User: The target is phosphoribosylpyrophosphate synthetase from Candidatus Muproteobacteria.

Target sequence: MDVMSVNRYETVTEAVQALKARGYAIAFEPVHAGLFDPQRGTIVDAPALQLVEFHRFEGETDPDDMAVIYVFEARDGRRGYVIDAYGPYADPLLGELLTRLGAGASP

Starting nanobody, numbered sequentially: QVQLAESGGGLVQPGGSLRLSCSASGGISVPRTVGWYRQAPGKQRELVASITLRIFGITNYADSVKGRFTISRDNVEKRVYLEMNNLKPEDTAVYYCNALTTSDVYWGQGTQVTVSS

Predicted structure:
Amino acid sequence: MDVMSVNRYETVTEAVQALKARGYAIAFEPVHAGLFDPQRGTIVDAPALQLVEFHRFEGETDPDDMAVIYVFEARDGRRGYVIDAYGPYADPLLGELLTRLGAGASP
Amino acid sequence: QVQLAESGGGLVQPGGSLRLSCSASGGISVPRTVGWYRQAPGKQRELVASITLRIFGITNYADSVKGRFTISRDNVEKRVYLEMNNLKPEDTAVYYCNALTTSDVYWGQGTQVTVSS
């Protein structure tokens, strides 16, 4: 099942605010086993996660401004996002996670 | 091995300010995220502020502290700070820092902040 970029926002900040309004409020962080939930101080293991959508931002001035927001749901109902760079500064742990989730359309 | 240490707590009057500091020893790898949490008597520990050290330096704050607290990082001294202004009695708690690596989370022992009218 392919997930495509649905981004309609000009900035990461705008997108995050909109995602929070939709209930995707947890700012997850990639770790080896899955995603760390800073609100609870716990890790959600990869098998319990689903990638819902992602938002790609293509900076016009600097490749280092190129960002992507991945939106996740956990099996227990937690909803949140991960912000990453794409290209040479992308987080390899997130890339490995996305491969395990079968989201091969991701950068 | 890895040890986190909080400092800067104390007794302060309402409206006052404190700056907490979090430092690490024992050979911790570069953390992905550093967070400040607090726990008041009889309550669950709650996230106060976090800073992502992986990308963009993104910060997040609990709604109850927005505009009053600022999390920041000193890359030279390898410290993370929580600047707390306009303190209120409801900010009274033990404050903890934590650090997230690729695999583990580490916690400090805590520092008491008391805001007394």

Every structure and binding effect here is computed rather than measured.

The binder's Ile55, in CDR2, rests against the target's Ile83, Asp84 and Ala85. Does Ile55Val leave the target bound more firmly?

Expert: No, about as firmly, by prediction. Valine only grazes the target's Ile83 and Asp84, suggesting that the lost packing matters little. The starting design remains the reference.

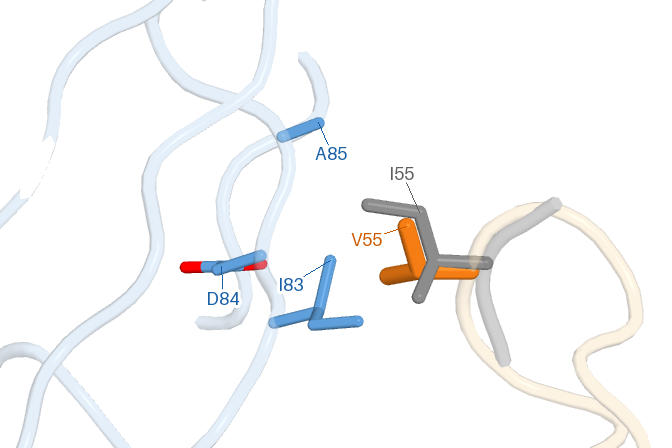
Ile55Val, with the old side chain gray, the new one orange, and target Ile83, Asp84 and Ala85 blue. The close-ups each come from a single predicted structure, whose polar contacts are dashed; the description keeps to bonds found in a majority of the models.

User: The binder's Leu100, in CDR3, contacts target Glu29, Val31 and Phe36. Is Leu100Phe together with Ile55Arg neutral for binding?

Expert: No, it's predicted to be highly detrimental. The mutant cannot be placed reliably on the target, so contacts can't tell us which substitution is responsible.

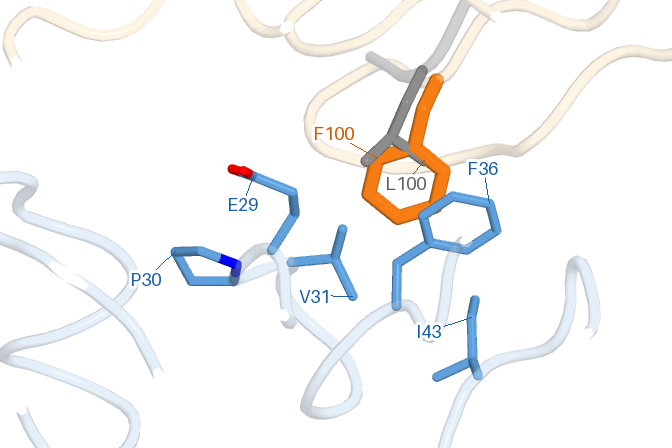
Leu100Phe near target Glu29, Val31 and Phe36.

User: The binder's Thr33, in CDR1, just brushes target Glu29. Is Thr33Leu an upgrade or a downgrade?

Expert: A predicted upgrade, and the new reference. Leucine packs against target Glu29, while binder Arg32 gains a salt bridge to that residue and contact with target Leu93. These gains probably outweigh the loss of a hydrogen bond from binder Thr52 and some packing by binder Arg54.

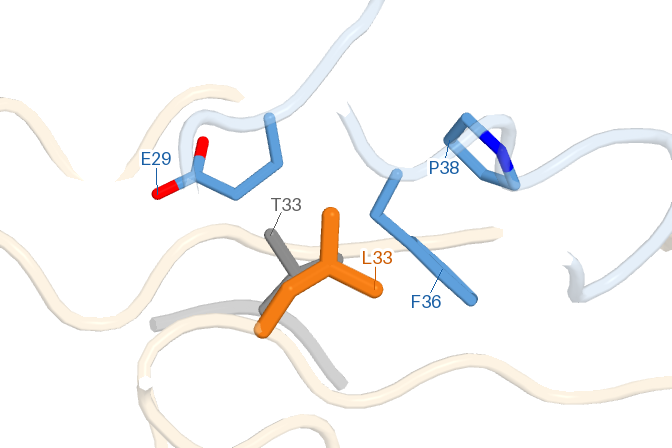
Thr33Leu beside target Glu29, Phe36 and Pro38.

User: The binder's Val105, in CDR3, leans on target Phe36. Is Val105Gln better, worse or the same?

Expert: Better in the model, so it is carried forward. Glutamine keeps that contact and adds a hydrogen bond to the backbone of target Gly41. A polar side chain that can still pack seems to suit this spot.

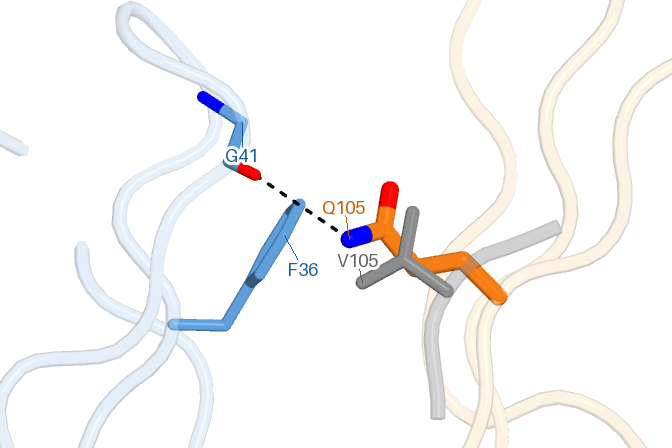
Val105Gln with target Phe36 and Gly41.

User: The binder's Arg32, in CDR1, forms salt bridges with target Glu29 and Asp91, hydrogen-bonds to the Pro30 backbone and touches Leu93. Arg32Tyr with Leu100Phe would impair recognition. True?

Expert: True, predicted recognition is severely impaired, and no dependable binding arrangement emerges. Tyrosine lacks the charge for those salt bridges, a plausible cause, though its effect isn't separated from that of Leu100Phe.

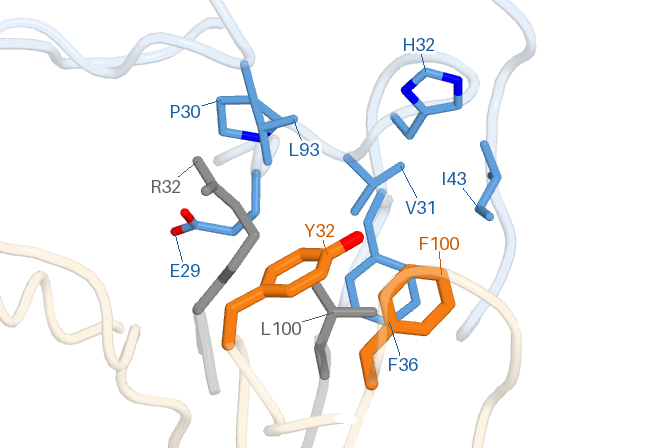
Arg32Tyr and Leu100Phe near target Glu29, Pro30, Val31, Phe36 and Leu93.

User: The binder's Arg54, in CDR2, forms salt bridges with target Glu29 and Asp84 and hydrogen-bonds to the Ile83 backbone. Is binding preserved with Arg54His?

Expert: No, predicted binding is reduced. Histidine makes only a hydrogen bond to target Glu29. Shorter and mostly uncharged, it probably cannot span this acidic patch.

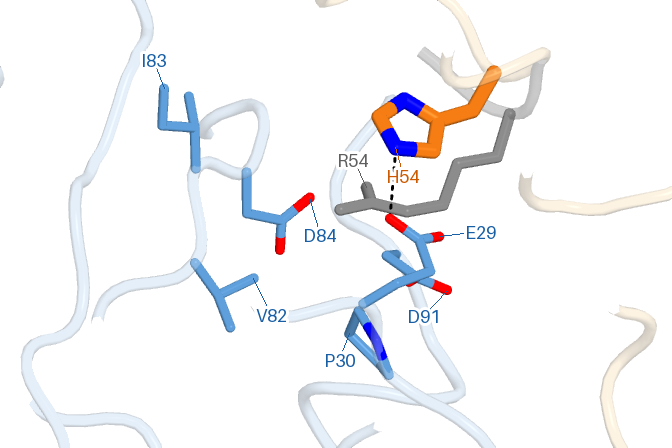
Arg54His facing target Glu29, Ile83, Asp84 and Asp91.

User: The binder's Thr102, in CDR3, touches target Leu93 and shares a backbone hydrogen bond with target His32. Does Thr102Trp plus Leu100Phe hold the target more firmly than the reference?

Expert: No, far less firmly, by prediction. Tryptophan keeps those contacts and adds packing against target Pro30, Val31 and His32, but binder Phe100 misses target Glu29, and binder Arg32 and Gln105 both lose contacts. The two bulky rings may together unsettle their neighbors.

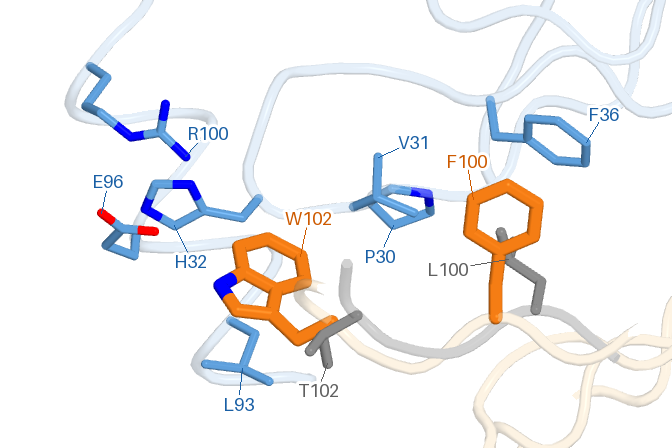
Thr102Trp and Leu100Phe among target Pro30, Val31, His32, Phe36 and Leu93.

User: Returning to binder Arg54 and its salt bridges, is Arg54Pro a neutral substitution?

Expert: No, the computed effect is strongly detrimental. Proline makes no lasting target contact, and binder Leu33, Phe56 and Ile58 lose packing too. Besides removing the charge, proline restricts the backbone and may distort CDR2.

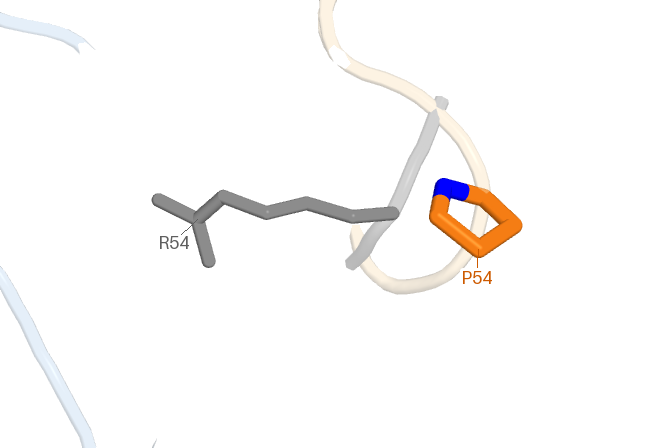
Arg54Pro, with the old binder laid onto the new pose and no target residue near enough to draw.

User: The binder's Leu33 now lies against target Glu29, Phe36 and Pro38. Is Leu33Tyr an upgrade or a downgrade?

Expert: A predicted downgrade. Tyrosine touches the same residues, but binder Arg32 loses its salt bridge to target Glu29, while binder Thr52 regains its hydrogen bond there. Framework Leu47 of the binder also leaves target Gln39. The ring may be too large for the surrounding contacts to hold.

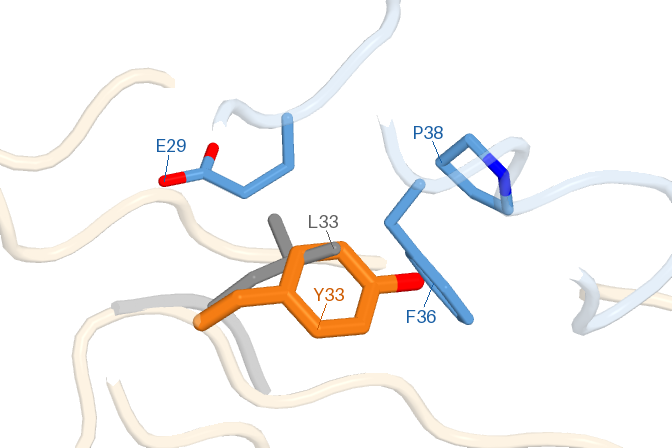
Leu33Tyr against target Glu29, Phe36 and Pro38.

User: Arg54Leu replaces the binder arginine that pairs with target Glu29 and Asp84. Is this mutant better, worse or the same?

Expert: Far worse in the model. Leucine finds no stable contact with the target, presumably because a hydrocarbon side chain offers nothing to those carboxylates.

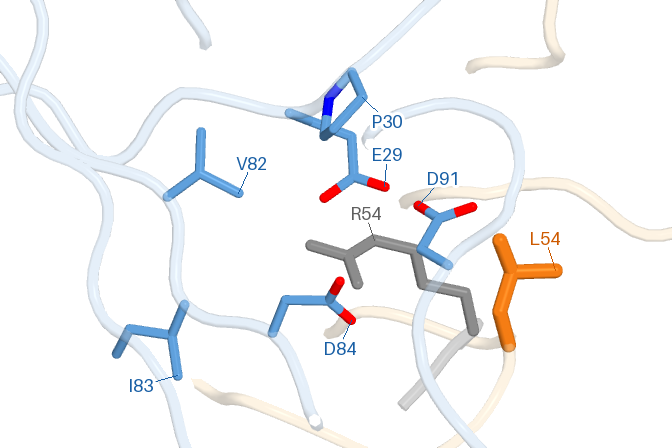
Arg54Leu near target Glu29, Ile83, Asp84 and Asp91.

User: Take binder Leu100 again, against target Glu29, Val31 and Phe36. Leu100Arg would impair recognition. True?

Expert: True, recognition is expected to suffer. Arginine touches target Val31 and Phe36 but forms no salt bridge with Glu29 and loses the packing there. Binder Gln105 loses its contacts too. This largely hydrophobic site seems to fit leucine better than a long, charged chain.

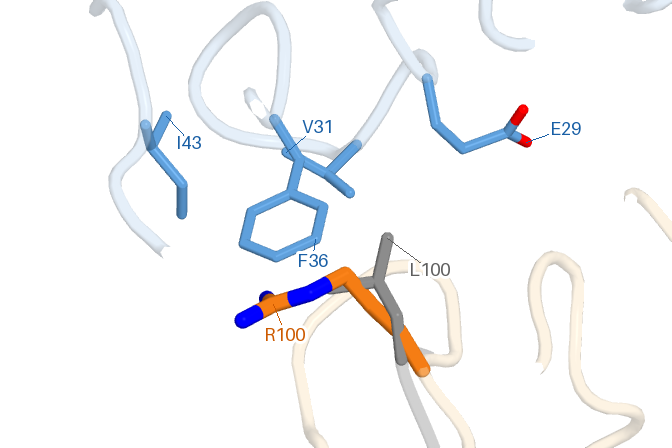
Leu100Arg with target Glu29, Val31, Phe36 and Ile43.

User: The binder's Gln105 touches target Phe36 and hydrogen-bonds to the Gly41 backbone. Is binding preserved with Gln105Leu?

Expert: No, computed binding is reduced. Leucine still meets target Phe36, but its side chain cannot hydrogen-bond. Like the original valine, it may be too nonpolar for this position.

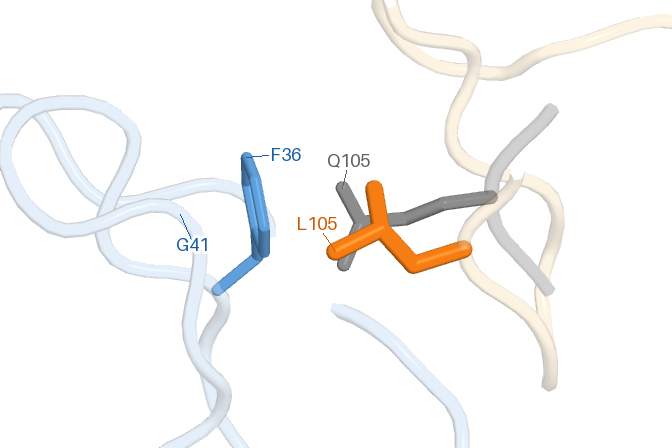
Gln105Leu beside target Phe36 and Gly41.

User: With binder Leu33 spanning target Glu29, Phe36 and Pro38, does Leu33Val leave the target bound more firmly?

Expert: No, much less firmly, by prediction. Valine keeps target Glu29 and Phe36 but misses Pro38, and binder Leu100 loses contact with target Glu29. Valine, like the original threonine, is short and branches near the backbone, so it probably lacks leucine's reach.

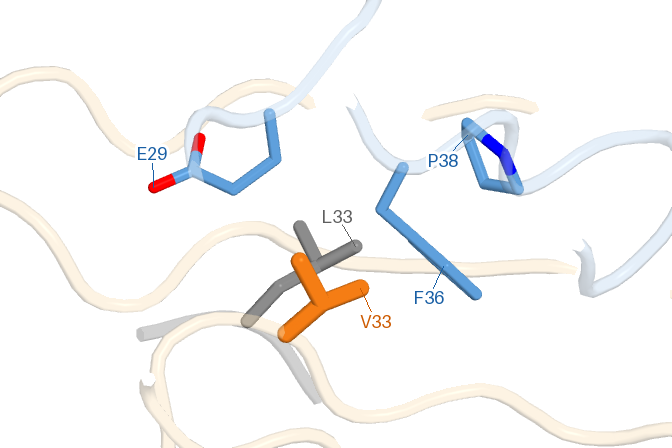
Leu33Val near target Glu29, Phe36 and Pro38.

User: In the binder's CDR2, Ile55 now contacts target Asp84 and Ala85, and Phe56 contacts target Ala67 and Ala85. Is Ile55Ala with Phe56Leu neutral?

Expert: No, it's predicted to be beneficial, and this mutant becomes the reference. The alanine touches target Tyr89, the leucine covers target Ile83, Asp84 and Ala85, and binder Arg54 gains packing against target Asp91. Smaller side chains may let the loop settle better, though neither substitution can be credited alone.

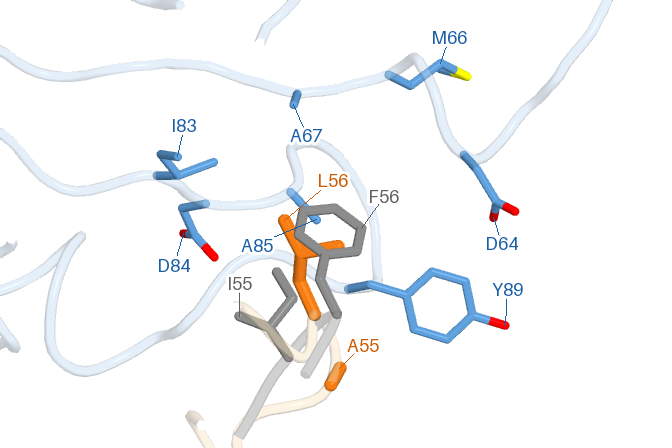
Ile55Ala and Phe56Leu with target Ala67, Ile83, Asp84, Ala85 and Tyr89.

User: In this reference, binder Arg54 engages target Glu29, Ile83, Asp84 and Asp91. Is Arg54Leu an upgrade or a downgrade here?

Expert: A predicted downgrade. Leucine again has no persistent target contact, so the altered loop apparently still relies on arginine's charge and reach.

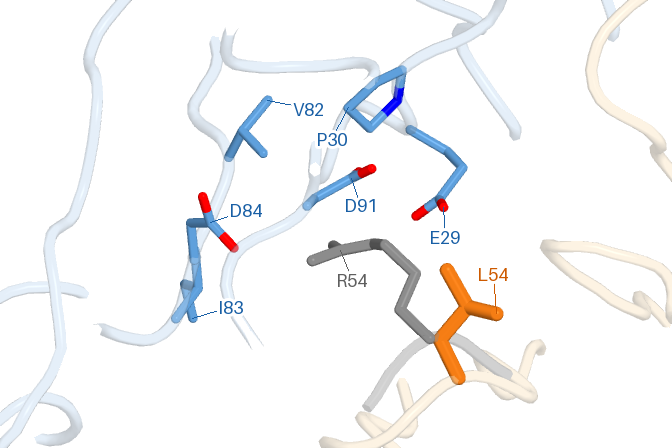
Arg54Leu opposite target Glu29, Ile83, Asp84 and Asp91.

User: The binder's Ile58, in CDR2, rests on target Ile83, while binder Gln105 meets target Phe36 and Gly41. Is Ile58Val with Gln105Thr better, worse or the same?

Expert: About the same in the model, so the reference stands. Both packing contacts survive, but the hydrogen bond to target Gly41 goes. Polar threonine may be adequate without it, or the substitutions may offset each other.

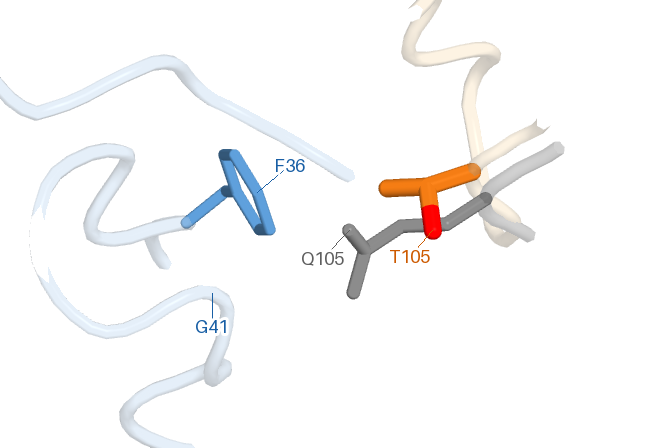
Gln105Thr next to target Phe36 and Gly41.

User: Binder Leu100 still contacts target Glu29, Val31 and Phe36. Leu100Phe on its own would impair recognition. True?

Expert: True, predicted recognition is impaired. The ring trades target Glu29 for Ile43, and binder Gln105 loses its hydrogen bond. As with arginine, a larger side chain seems to fit less well, which may have contributed to the earlier paired results.

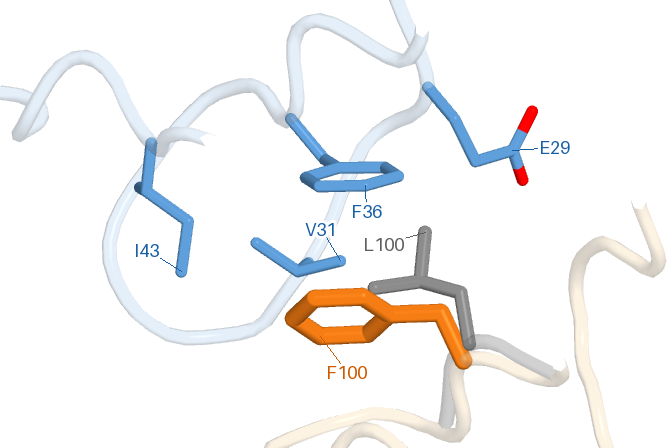
Leu100Phe among target Glu29, Val31, Phe36 and Ile43.

User: The binder's Asn98, in CDR3, makes no consistent target contact. Is binding preserved with Asn98Asp?

Expert: Yes, essentially preserved in the prediction, and the reference is unchanged. Aspartate doesn't engage the target either. Binder Gln105 loses its hydrogen bond to target Gly41, suggesting that this bond alone isn't decisive.

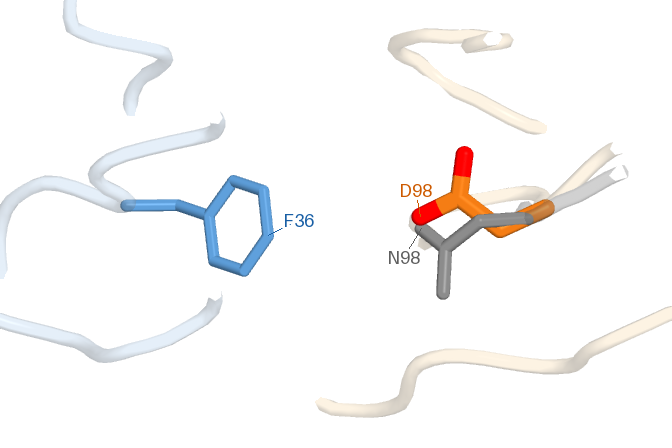
Asn98Asp with target Phe36.

User: Binder Arg54 bridges target Glu29 and Asp84 and bonds to the Ile83 backbone, while binder Gln105 bonds to target Gly41. Does Arg54Lys with Gln105Met hold the target more firmly?

Expert: No, less firmly, by prediction. Lysine forms salt bridges with target Glu29 and Asp91 but loses Asp84 and Ile83. Methionine keeps only the contact with target Phe36. Charge alone may not replace arginine's branched hydrogen-bonding group, though the nonpolar methionine could also explain the decline.

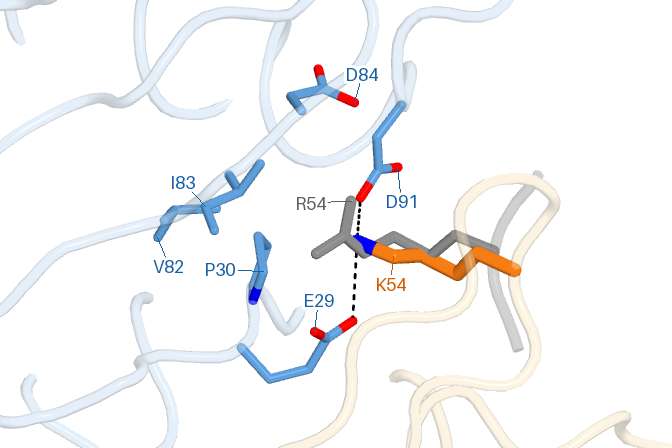
Arg54Lys facing target Glu29, Ile83, Asp84 and Asp91.

User: Which design is best overall, and what does this target want from a binder?

Expert: The best carries Thr33Leu, Ile55Ala, Phe56Leu and Val105Gln. It is predicted to bind far better than the start, with a confidently modelled interface.

Final sequence: QVQLAESGGGLVQPGGSLRLSCSASGGISVPRLVGWYRQAPGKQRELVASITLRALGITNYADSVKGRFTISRDNVEKRVYLEMNNLKPEDTAVYYCNALTTSDQYWGQGTQVTVSS

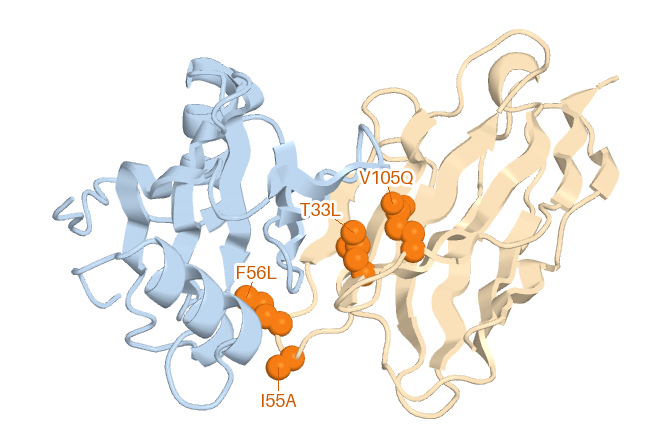
The whole final complex, with the target pale blue, the binder pale orange and the side chains that differ from the start as orange spheres.

The predictions favor arginines at binder positions 32 and 54, facing the target's acidic Glu29, Asp84 and Asp91. The evidence is strongest for Arg54, since Arg32 is changed only as part of a pair.

Around target Val31, Phe36 and Pro38, they favor medium-sized hydrophobic side chains, namely leucines at binder positions 33 and 100, with a polar residue such as glutamine at 105. In the binder's CDR2, Ala55 and Leu56 together suit the surface formed by target Ile83 to Ala85 and Tyr89. Binder Tyr37, Leu47, Ile58 and Thr102 supply supporting contacts.

In the binder, the predictions argue against removing the charge at 54, using short branched or aromatic residues at 33, enlarging 100, especially alongside tryptophan at 102, and making 105 purely hydrophobic.